Single and paired replacements in a minibinder against a SiaC family protein

The target was a SiaC family regulatory phosphoprotein domain-containing protein from Rhodospirillales, possibly a single domain of it: MEPIKLAGTSSHPEIDFDFDANRFFIGGYSYPENVKTFYDPVIDPLNQHLRGLSGATIEFRFAFNYFHSSTAQVLYSLFDRLDNCADAGNTVSIIWLHQADDEDMQEMGADFGDDLDHASFVTQVIEED

The starting minibinder had 63 residues: SKQIRRNQNRIRILEILIRRQGDFIRDLGDKLTGGQIAFTKQPQVDAAKYIAYLQAEIKKLRQ

A model of the two together, with the target as the first chain:
Amino acid sequence: MEPIKLAGTSSHPEIDFDFDANRFFIGGYSYPENVKTFYDPVIDPLNQHLRGLSGATIEFRFAFNYFHSSTAQVLYSLFDRLDNCADAGNTVSIIWLHQADDEDMQEMGADFGDDLDHASFVTQVIEED
Amino acid sequence: SKQIRRNQNRIRILEILIRRQGDFIRDLGDKLTGGQIAFTKQPQVDAAKYIAYLQAEIKKLRQ
Repeated sequence: MEPIKLAGTSSHPEIDFDFDANRFFIGGYSYPENVKTFYDPVIDPLNQHLRGLSGATIEFRFAFNYFHSSTAQVLYSLFDRLDNCADAGNTVSIIWLHQADDEDMQEMGADFGDDLDHASFVTQVIEED
Repeated sequence: SKQIRRNQNRIRILEILIRRQGDFIRDLGDKLTGGQIAFTKQPQVDAAKYIAYLQAEIKKLRQ
């Protein structure tokens, strides 16, 4: 599957989906006016890819600075699909990156991760650029 | 139960988002004005609608 790479903007996140390597990244600012219009073109291929995997190792990194509740709904669904992927016999690692002084982002990541039964989850401080 | 814990986690996320929305709009206003007070009205109106929506979602989860 062709990789998906989108540059981030002030309102739309950076996307870097490498399907051949099973390495995925979403980060930056996420408050698009139409959340489905932005996310469906990147999430639908991802979901199709995950359904076909067995015995694979998957790394998913999140590095949000800010997002709205509409993005949180996307994240709930995405975390559920990643957990189902792990349940299906894959090794799924989720890394929630946050700024050292952003305790709120760390806490939100931990709350998303608390619902997981099968995928592994860690929060991690972003090393200063 | 797991459902109660899930609802509590979602409430915490929504409460954080409400607080951060106010901070985000304040920071954006400062950036646009170089620290002068000239905050645009549109982001504040959008924030009020967003906060009201989040408060309604919290109320549903607490039932």

The site on the target combined an aromatic and polar patch (Tyr31, Tyr66, His68, Ser69, Ser70), a largely hydrophobic surface (Phe67, Tyr76, Met108, Phe112) and an acidic stretch from Asp102 to Asp117. Nothing here was measured in a lab, and all structures and binding effects are computational predictions. Each mutant was built on, and compared with, the best design up to that point, called the parent.

The first mutant changed arginine 12 to glutamine in the binder's first helix. The starting design had no reliable placement on the target, so its residues had no contacts worth trusting. This mutant was classed as neutral for predicted affinity. Removing the charge left the placement unresolved, and the parent stayed.

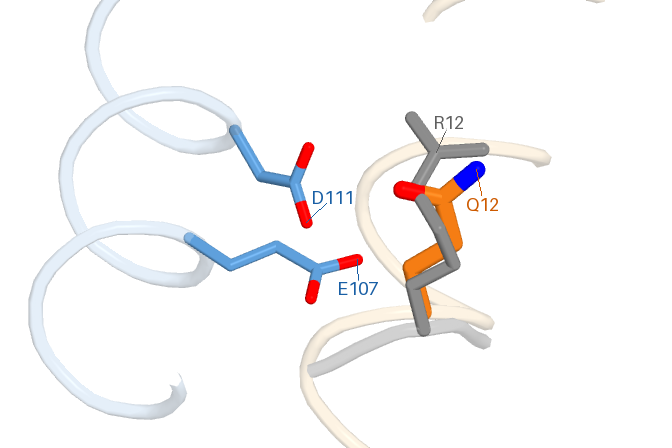
Arginine 12 to glutamine, with the old side chain in gray, the new one in orange, and target Glu107 and Asp111 in blue. Each close-up shows one of several predicted models, with close polar atoms joined by dashes; a bond that most other predictions lack is treated as absent in the text.

Next came arginine 10 to methionine together with isoleucine 16 to leucine, both in the first helix. When these were introduced, the predicted complex was weaker, and both were dropped. The binding mode remained uncertain, and the loss could not be assigned to either replacement.

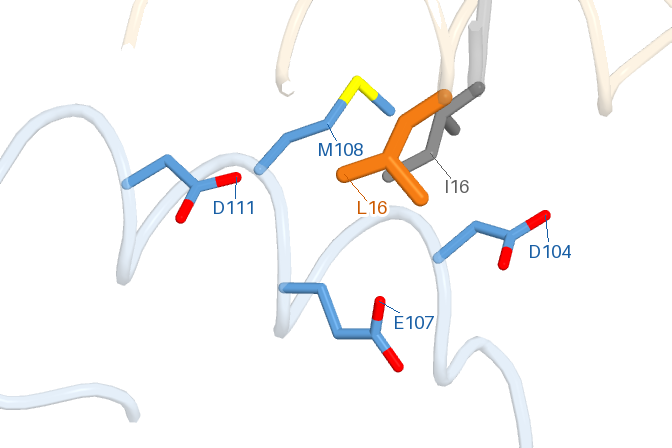
Isoleucine 16 to leucine, with target Asp104, Glu107, Met108 and Asp111.

Changing arginine 10 to lysine kept the positive charge but put it on a smaller group. With this replacement, the complex was expected to form about as readily as before. The binder still had no settled position, and Arg10 remained.

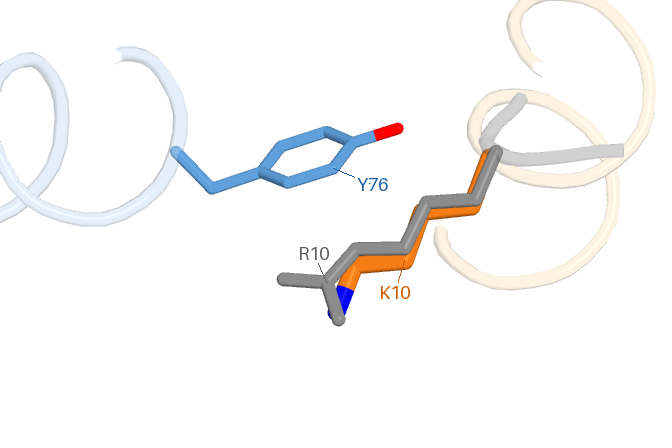
Arginine 10 to lysine, with target Tyr76.

Farther along the first helix, arginine 20 to phenylalanine traded a charge for an aromatic ring. The binder's modelled hold on the target was neither tighter nor looser. No dependable interface emerged, and the replacement was not kept.

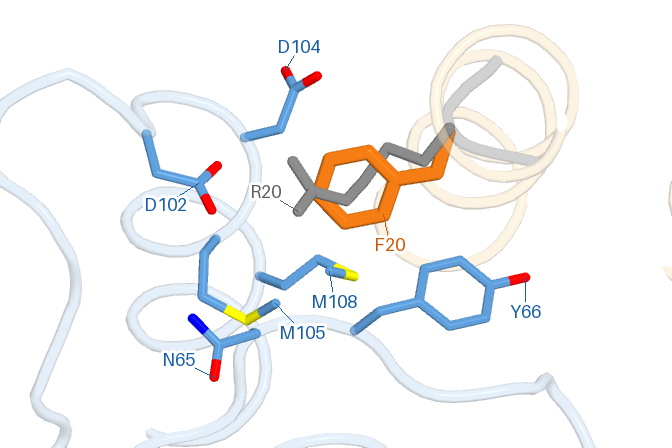
Arginine 20 to phenylalanine, with target Asn65, Tyr66, Asp102 and Asp104.

Asparagine 9 to aspartate added a negative charge to the first helix with little change in shape. Its computed effect on binding was neutral, so the parent stood. With the placement still in doubt, this said little about what position 9 preferred.

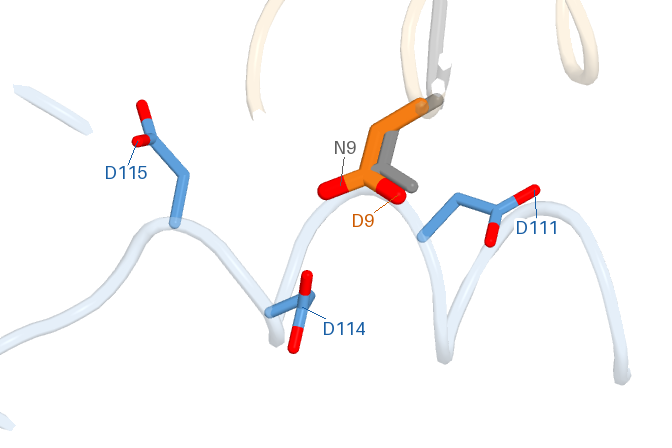
Asparagine 9 to aspartate, with target Asp111, Asp114 and Asp115.

A double mutant combined leucine 17 to isoleucine in the first helix with tyrosine 53 to tryptophan in the second. The prediction classed it as affinity-neutral. These conservative replacements left the binder without a defined docking position, and neither was carried forward.

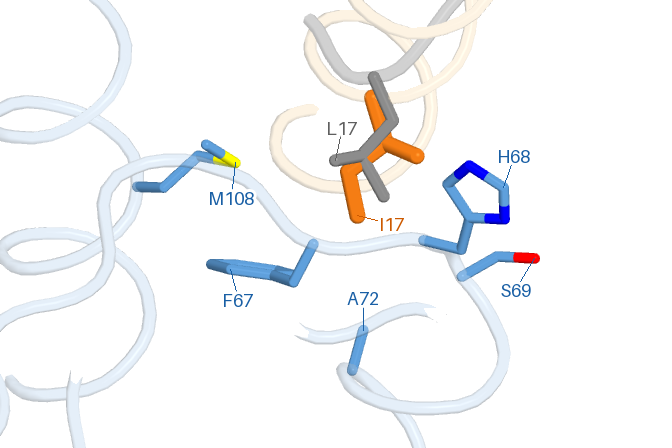
Leucine 17 to isoleucine, with target Phe67, His68, Ser69, Ala72 and Met108.

Leucine 17 to arginine put a long, charged side chain in place of a hydrophobic one. Once it was introduced, the modelled complex was weaker, and Leu17 was retained. A charge may be unwelcome there, but neither model was certain enough to show why.

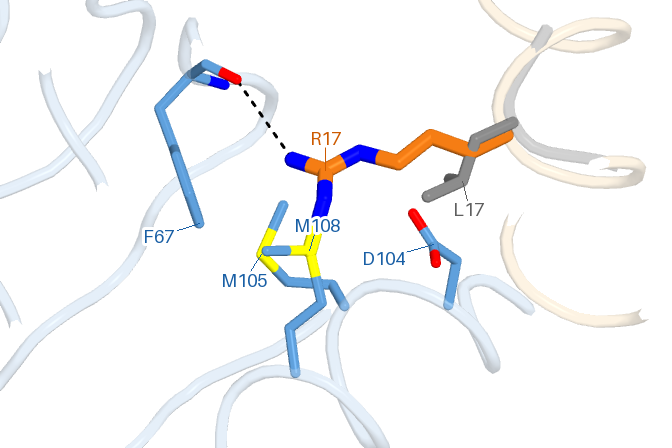
Leucine 17 to arginine, with the parent superimposed on the mutant and target Phe67, Asp104, Met105 and Met108 drawn.

Another pair changed arginine 10 to glutamine in the first helix and tyrosine 50 to arginine in the second. Neither old residue had a known partner. With both replacements, the complex was predicted to form far more readily, and this mutant became the parent. The binder now sat in a defined position, with its Gln10 against target Tyr76, while its Arg50 made no consistent contact with the target. That makes Gln10 the tempting explanation, but Arg50 could have acted through the binder's fold, and neither was tried alone on the starting design.

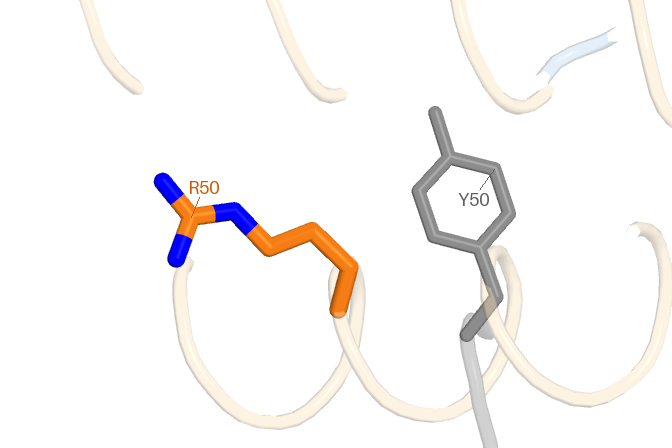
Tyrosine 50 to arginine, with the parent superimposed on the mutant and no target residue near enough to draw.

Glutamine 10 to lysine then replaced the residue resting on target Tyr76. The predicted hold on the target was looser, so Gln10 stayed. Lysine still lay against Tyr76, and binder Pro43 picked up contact with target His68. However, binder Gln21 lost its hydrogen bonds to target Ser69, and binder Phe39 left target Glu33. A neutral amide seemed to suit this spot better than a positive charge, perhaps by seating the whole helix differently. That would also fit lysine and arginine having performed alike earlier.

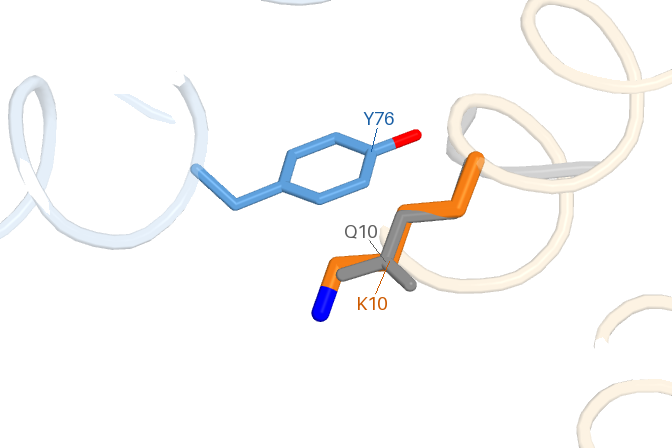
Glutamine 10 to lysine, with target Tyr76.

Asparagine 9 to lysine altered a residue that touched target Asp111 and hydrogen-bonded to Asp114 and Asp115. The predicted effect on binding was detrimental, and the mutant was discarded. Yet Lys9 formed salt bridges with Asp114 and Asp115, binder Arg12 gained one with target Glu107, and binder Phe39 reached target Pro32. The contacts alone did not explain the loss. Possibly exposed ion pairs on a flexible side chain were a poor trade for the hydrogen bonds of a short one.

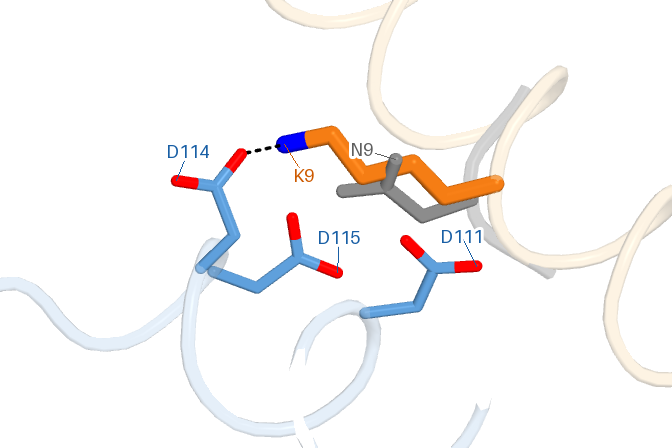
Asparagine 9 to lysine, with target Asp111, Asp114 and Asp115.

Glutamine 21 to arginine changed a first-helix residue that lay against target His68 and hydrogen-bonded to both the backbone and side chain of Ser69. This mutant fell in the affinity-reducing class by prediction and was dropped. Arg21 only grazed target Tyr66 and His68, and the Ser69 bonds were gone. New salt bridges from binder Arg6 and Arg12 to target Asp115 and Glu107, and contact between binder Phe24 and target Tyr29, did not compensate. Arginine was probably too long, and unlike glutamine its side chain cannot accept a hydrogen bond.

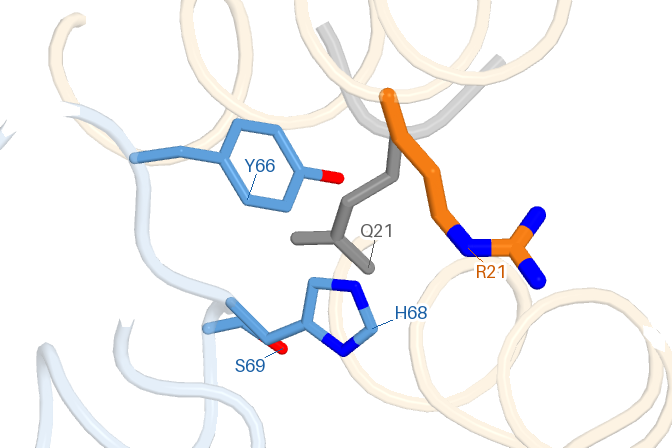
Glutamine 21 to arginine, with target Tyr66, His68 and Ser69.

One helical turn along, phenylalanine 24 to leucine removed a ring that nestled against target Tyr31 and Tyr66. With leucine in place, the computed complex was weaker, and the parent was kept. Leu24 reached only Tyr66, although the backbone of binder Gln10 gained a hydrogen bond to target Tyr76. The smaller side chain apparently could not span both tyrosines.

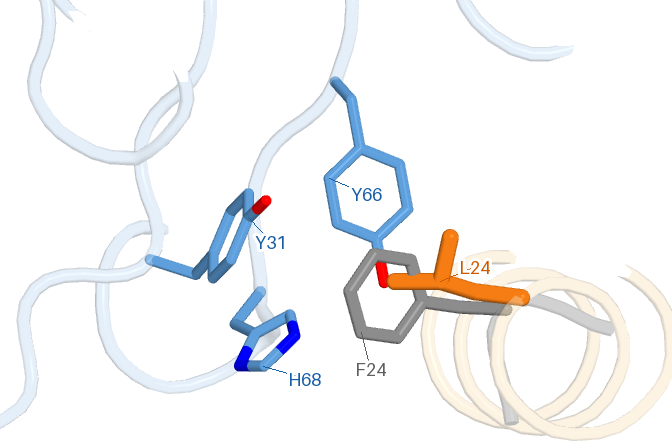
Phenylalanine 24 to leucine, with target Tyr31, Tyr66 and His68.

Asparagine 9 to histidine returned to the residue bonded to target Asp114 and Asp115. The resulting complex was expected to form as readily as the parent's, and Asn9 stayed. His9 lay against Asp111, Asp114 and Asp115 but hydrogen-bonded only to Asp115. The ring's broader contact may have offset the missing bond.

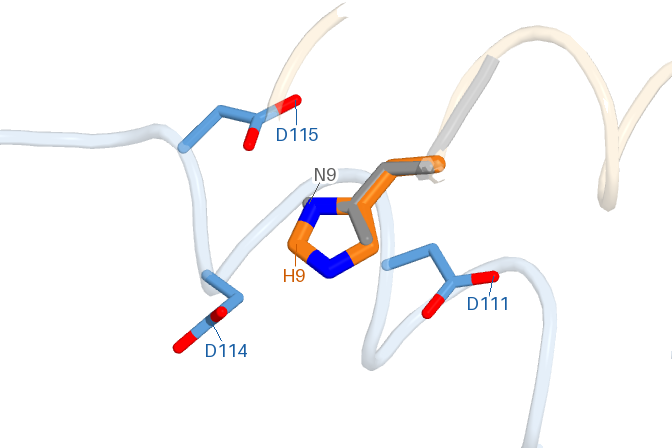
Asparagine 9 to histidine, with target Asp111, Asp114 and Asp115.

Alanine 52 to lysine changed a second-helix position that had no lasting contact with the target. The binder's predicted hold became tighter, and this mutant took over as parent. Lys52 had no regular partner on the target either, so the contacts offered no explanation. Extra positive charge may have complemented the acidic site at long range, or the effect may have been on the binder's own structure.

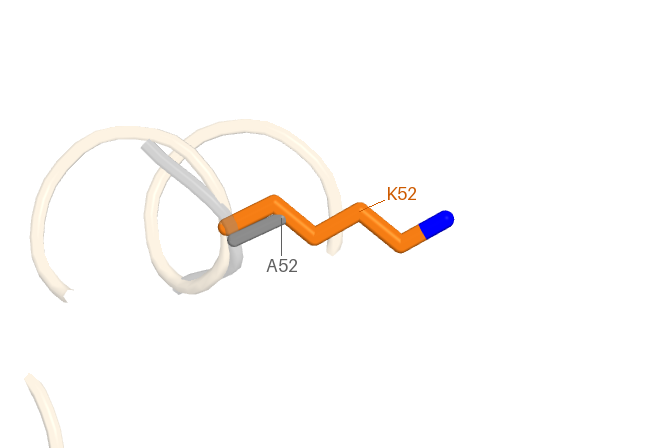
Alanine 52 to lysine, with no target residue near enough to draw.

Asparagine 9 to phenylalanine was then paired with isoleucine 13 to methionine. Asn9 had its bonds to target Asp114 and Asp115, while Ile13, a turn away, sat among target Tyr76, Met108, Asp111 and Phe112. The effect on predicted binding was strongly detrimental, and both were dropped. Phe9 touched Tyr76, Asp111, Phe112 and Asp115 without hydrogen bonding, and Met13 kept the old contacts except Asp111. Binder Arg5 also lost its salt bridge to target Asp114, and binder Pro43 came away from target Ser70. A nonpolar ring covering carboxylates was a plausible cause, but methionine's share could not be separated out.

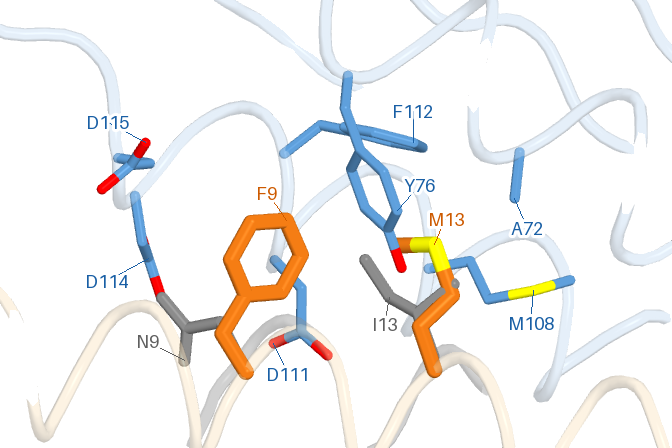
Asparagine 9 to phenylalanine and isoleucine 13 to methionine, with target Tyr76, Met108, Asp111, Phe112, Asp114 and Asp115.

Proline 43 to asparagine replaced a second-helix residue that touched target Ser70 and hydrogen-bonded through its backbone to Ser69. When asparagine was introduced, the modelled complex was tighter, and the mutant became the parent. Asn43 kept the backbone bond, lay against His68, and added hydrogen bonds to Ser69 and to both the side chain and backbone of Ser70. Nearby, binder Thr40 gained a hydrogen bond to target His68, and binder Phe24 and Phe39 reached target His68 and Pro32, respectively. The likely reason was that a short amide can both donate and accept bonds with the serines, which proline's ring cannot.

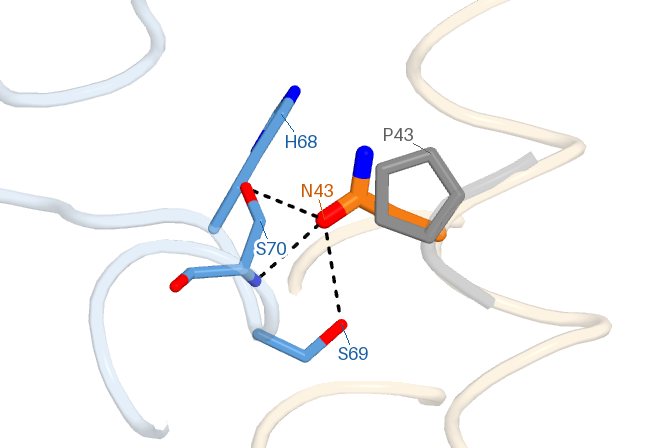
Proline 43 to asparagine, with target His68, Ser69 and Ser70.

Isoleucine 13 to valine trimmed one carbon from the side chain lying among target Tyr76, Met108, Asp111 and Phe112. The complex was predicted to form about as readily, and Ile13 was retained. Valine lost Tyr76 but kept the others, suggesting that reaching the tyrosine from this position mattered little.

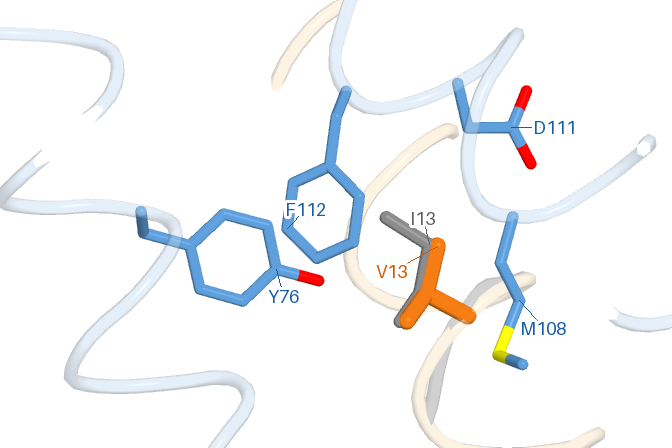
Isoleucine 13 to valine, with target Tyr76, Met108, Asp111 and Phe112.

Phenylalanine 24 to aspartate removed a ring that by now touched target Tyr31, Tyr66 and His68. The computed hold on the target was far looser, and Phe24 stayed. Asp24 hydrogen-bonded to Tyr66 but gave up the aromatic packing. Binder Arg20 moved against Tyr66 and lost its bond to the backbone of target Asn65, and binder Thr40 lost its bond to His68. Together with the leucine result, this suggested that the patch rewarded a broad nonpolar face, which a small charged group could not supply.

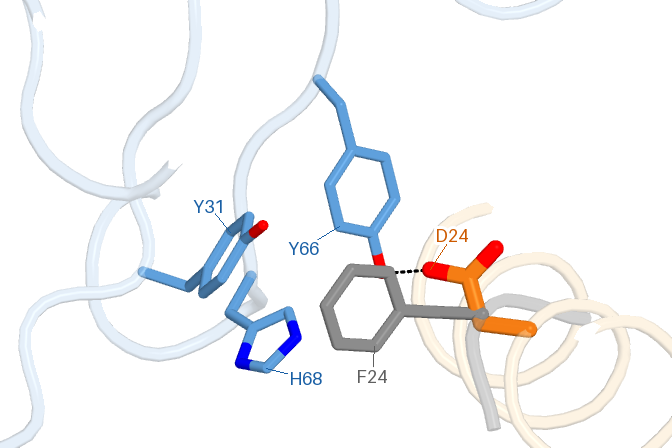
Phenylalanine 24 to aspartate, with target Tyr31, Tyr66 and His68.

Glutamine 21 to glutamate put a charge on the residue that touched target His68 and bonded to Ser69. The effect on modelled binding was neutral, and the parent stood. Glu21 kept the same contacts, including the backbone and side-chain bonds to Ser69. Set beside the arginine mutant, this implied that the position needed a hydrogen-bond acceptor at glutamine's length.

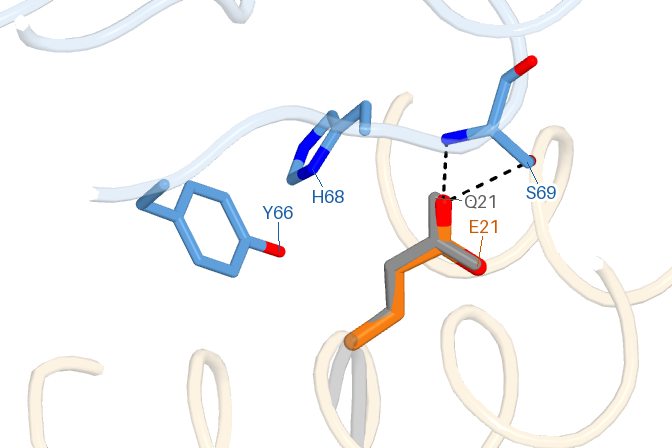
Glutamine 21 to glutamate, with target Tyr66, His68 and Ser69.

The best design overall carried arginine 10 to glutamine, proline 43 to asparagine, tyrosine 50 to arginine and alanine 52 to lysine. It was predicted to bind far better than the starting design, with a confidently modelled interface. Its sequence was: SKQIRRNQNQIRILEILIRRQGDFIRDLGDKLTGGQIAFTKQNQVDAAKRIKYLQAEIKKLRQ

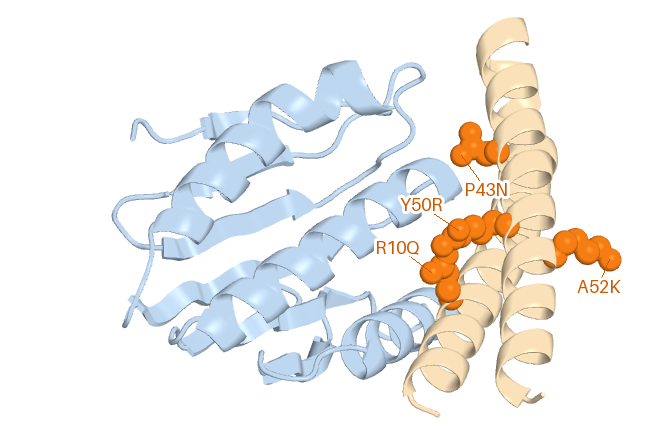
The whole final complex, with the target in pale blue, the binder in pale orange, and side chains that differ from the start as orange spheres.

Against this target, the predictions favored a long first helix with a hydrophobic middle and positively charged flanks. Binder Ile13, Ile16 and Leu17 gathered around target Met108, and valine was tolerated at position 13. Binder Lys2, Arg5, Arg6, Arg12, Arg19 and Arg20 paired with target aspartates from Asp102 to Asp117, though none was tested by replacement once the binder had a defined position. At the aromatic patch, the models preferred phenylalanine at binder position 24, with Phe39 and Thr40 from the second helix also resting on target His68.

The polar positions of the binder did best in the predictions with asparagine or histidine at 9 facing the aspartates, glutamine at 10 against target Tyr76, glutamine or glutamate at 21 for target Ser69, and asparagine at 43 for Ser69 and Ser70. Away from the interface, Lys52 was favored, while Arg50's own contribution remained unknown. The predictions argued against lysine at 9 or 10, arginine at 17 or 21, leucine and especially aspartate at 24, and the pairs Phe9 with Met13 and Met10 with Leu16. Even on this acidic site, they favored well-fitted hydrogen bonds and aromatic packing over additional salt bridges.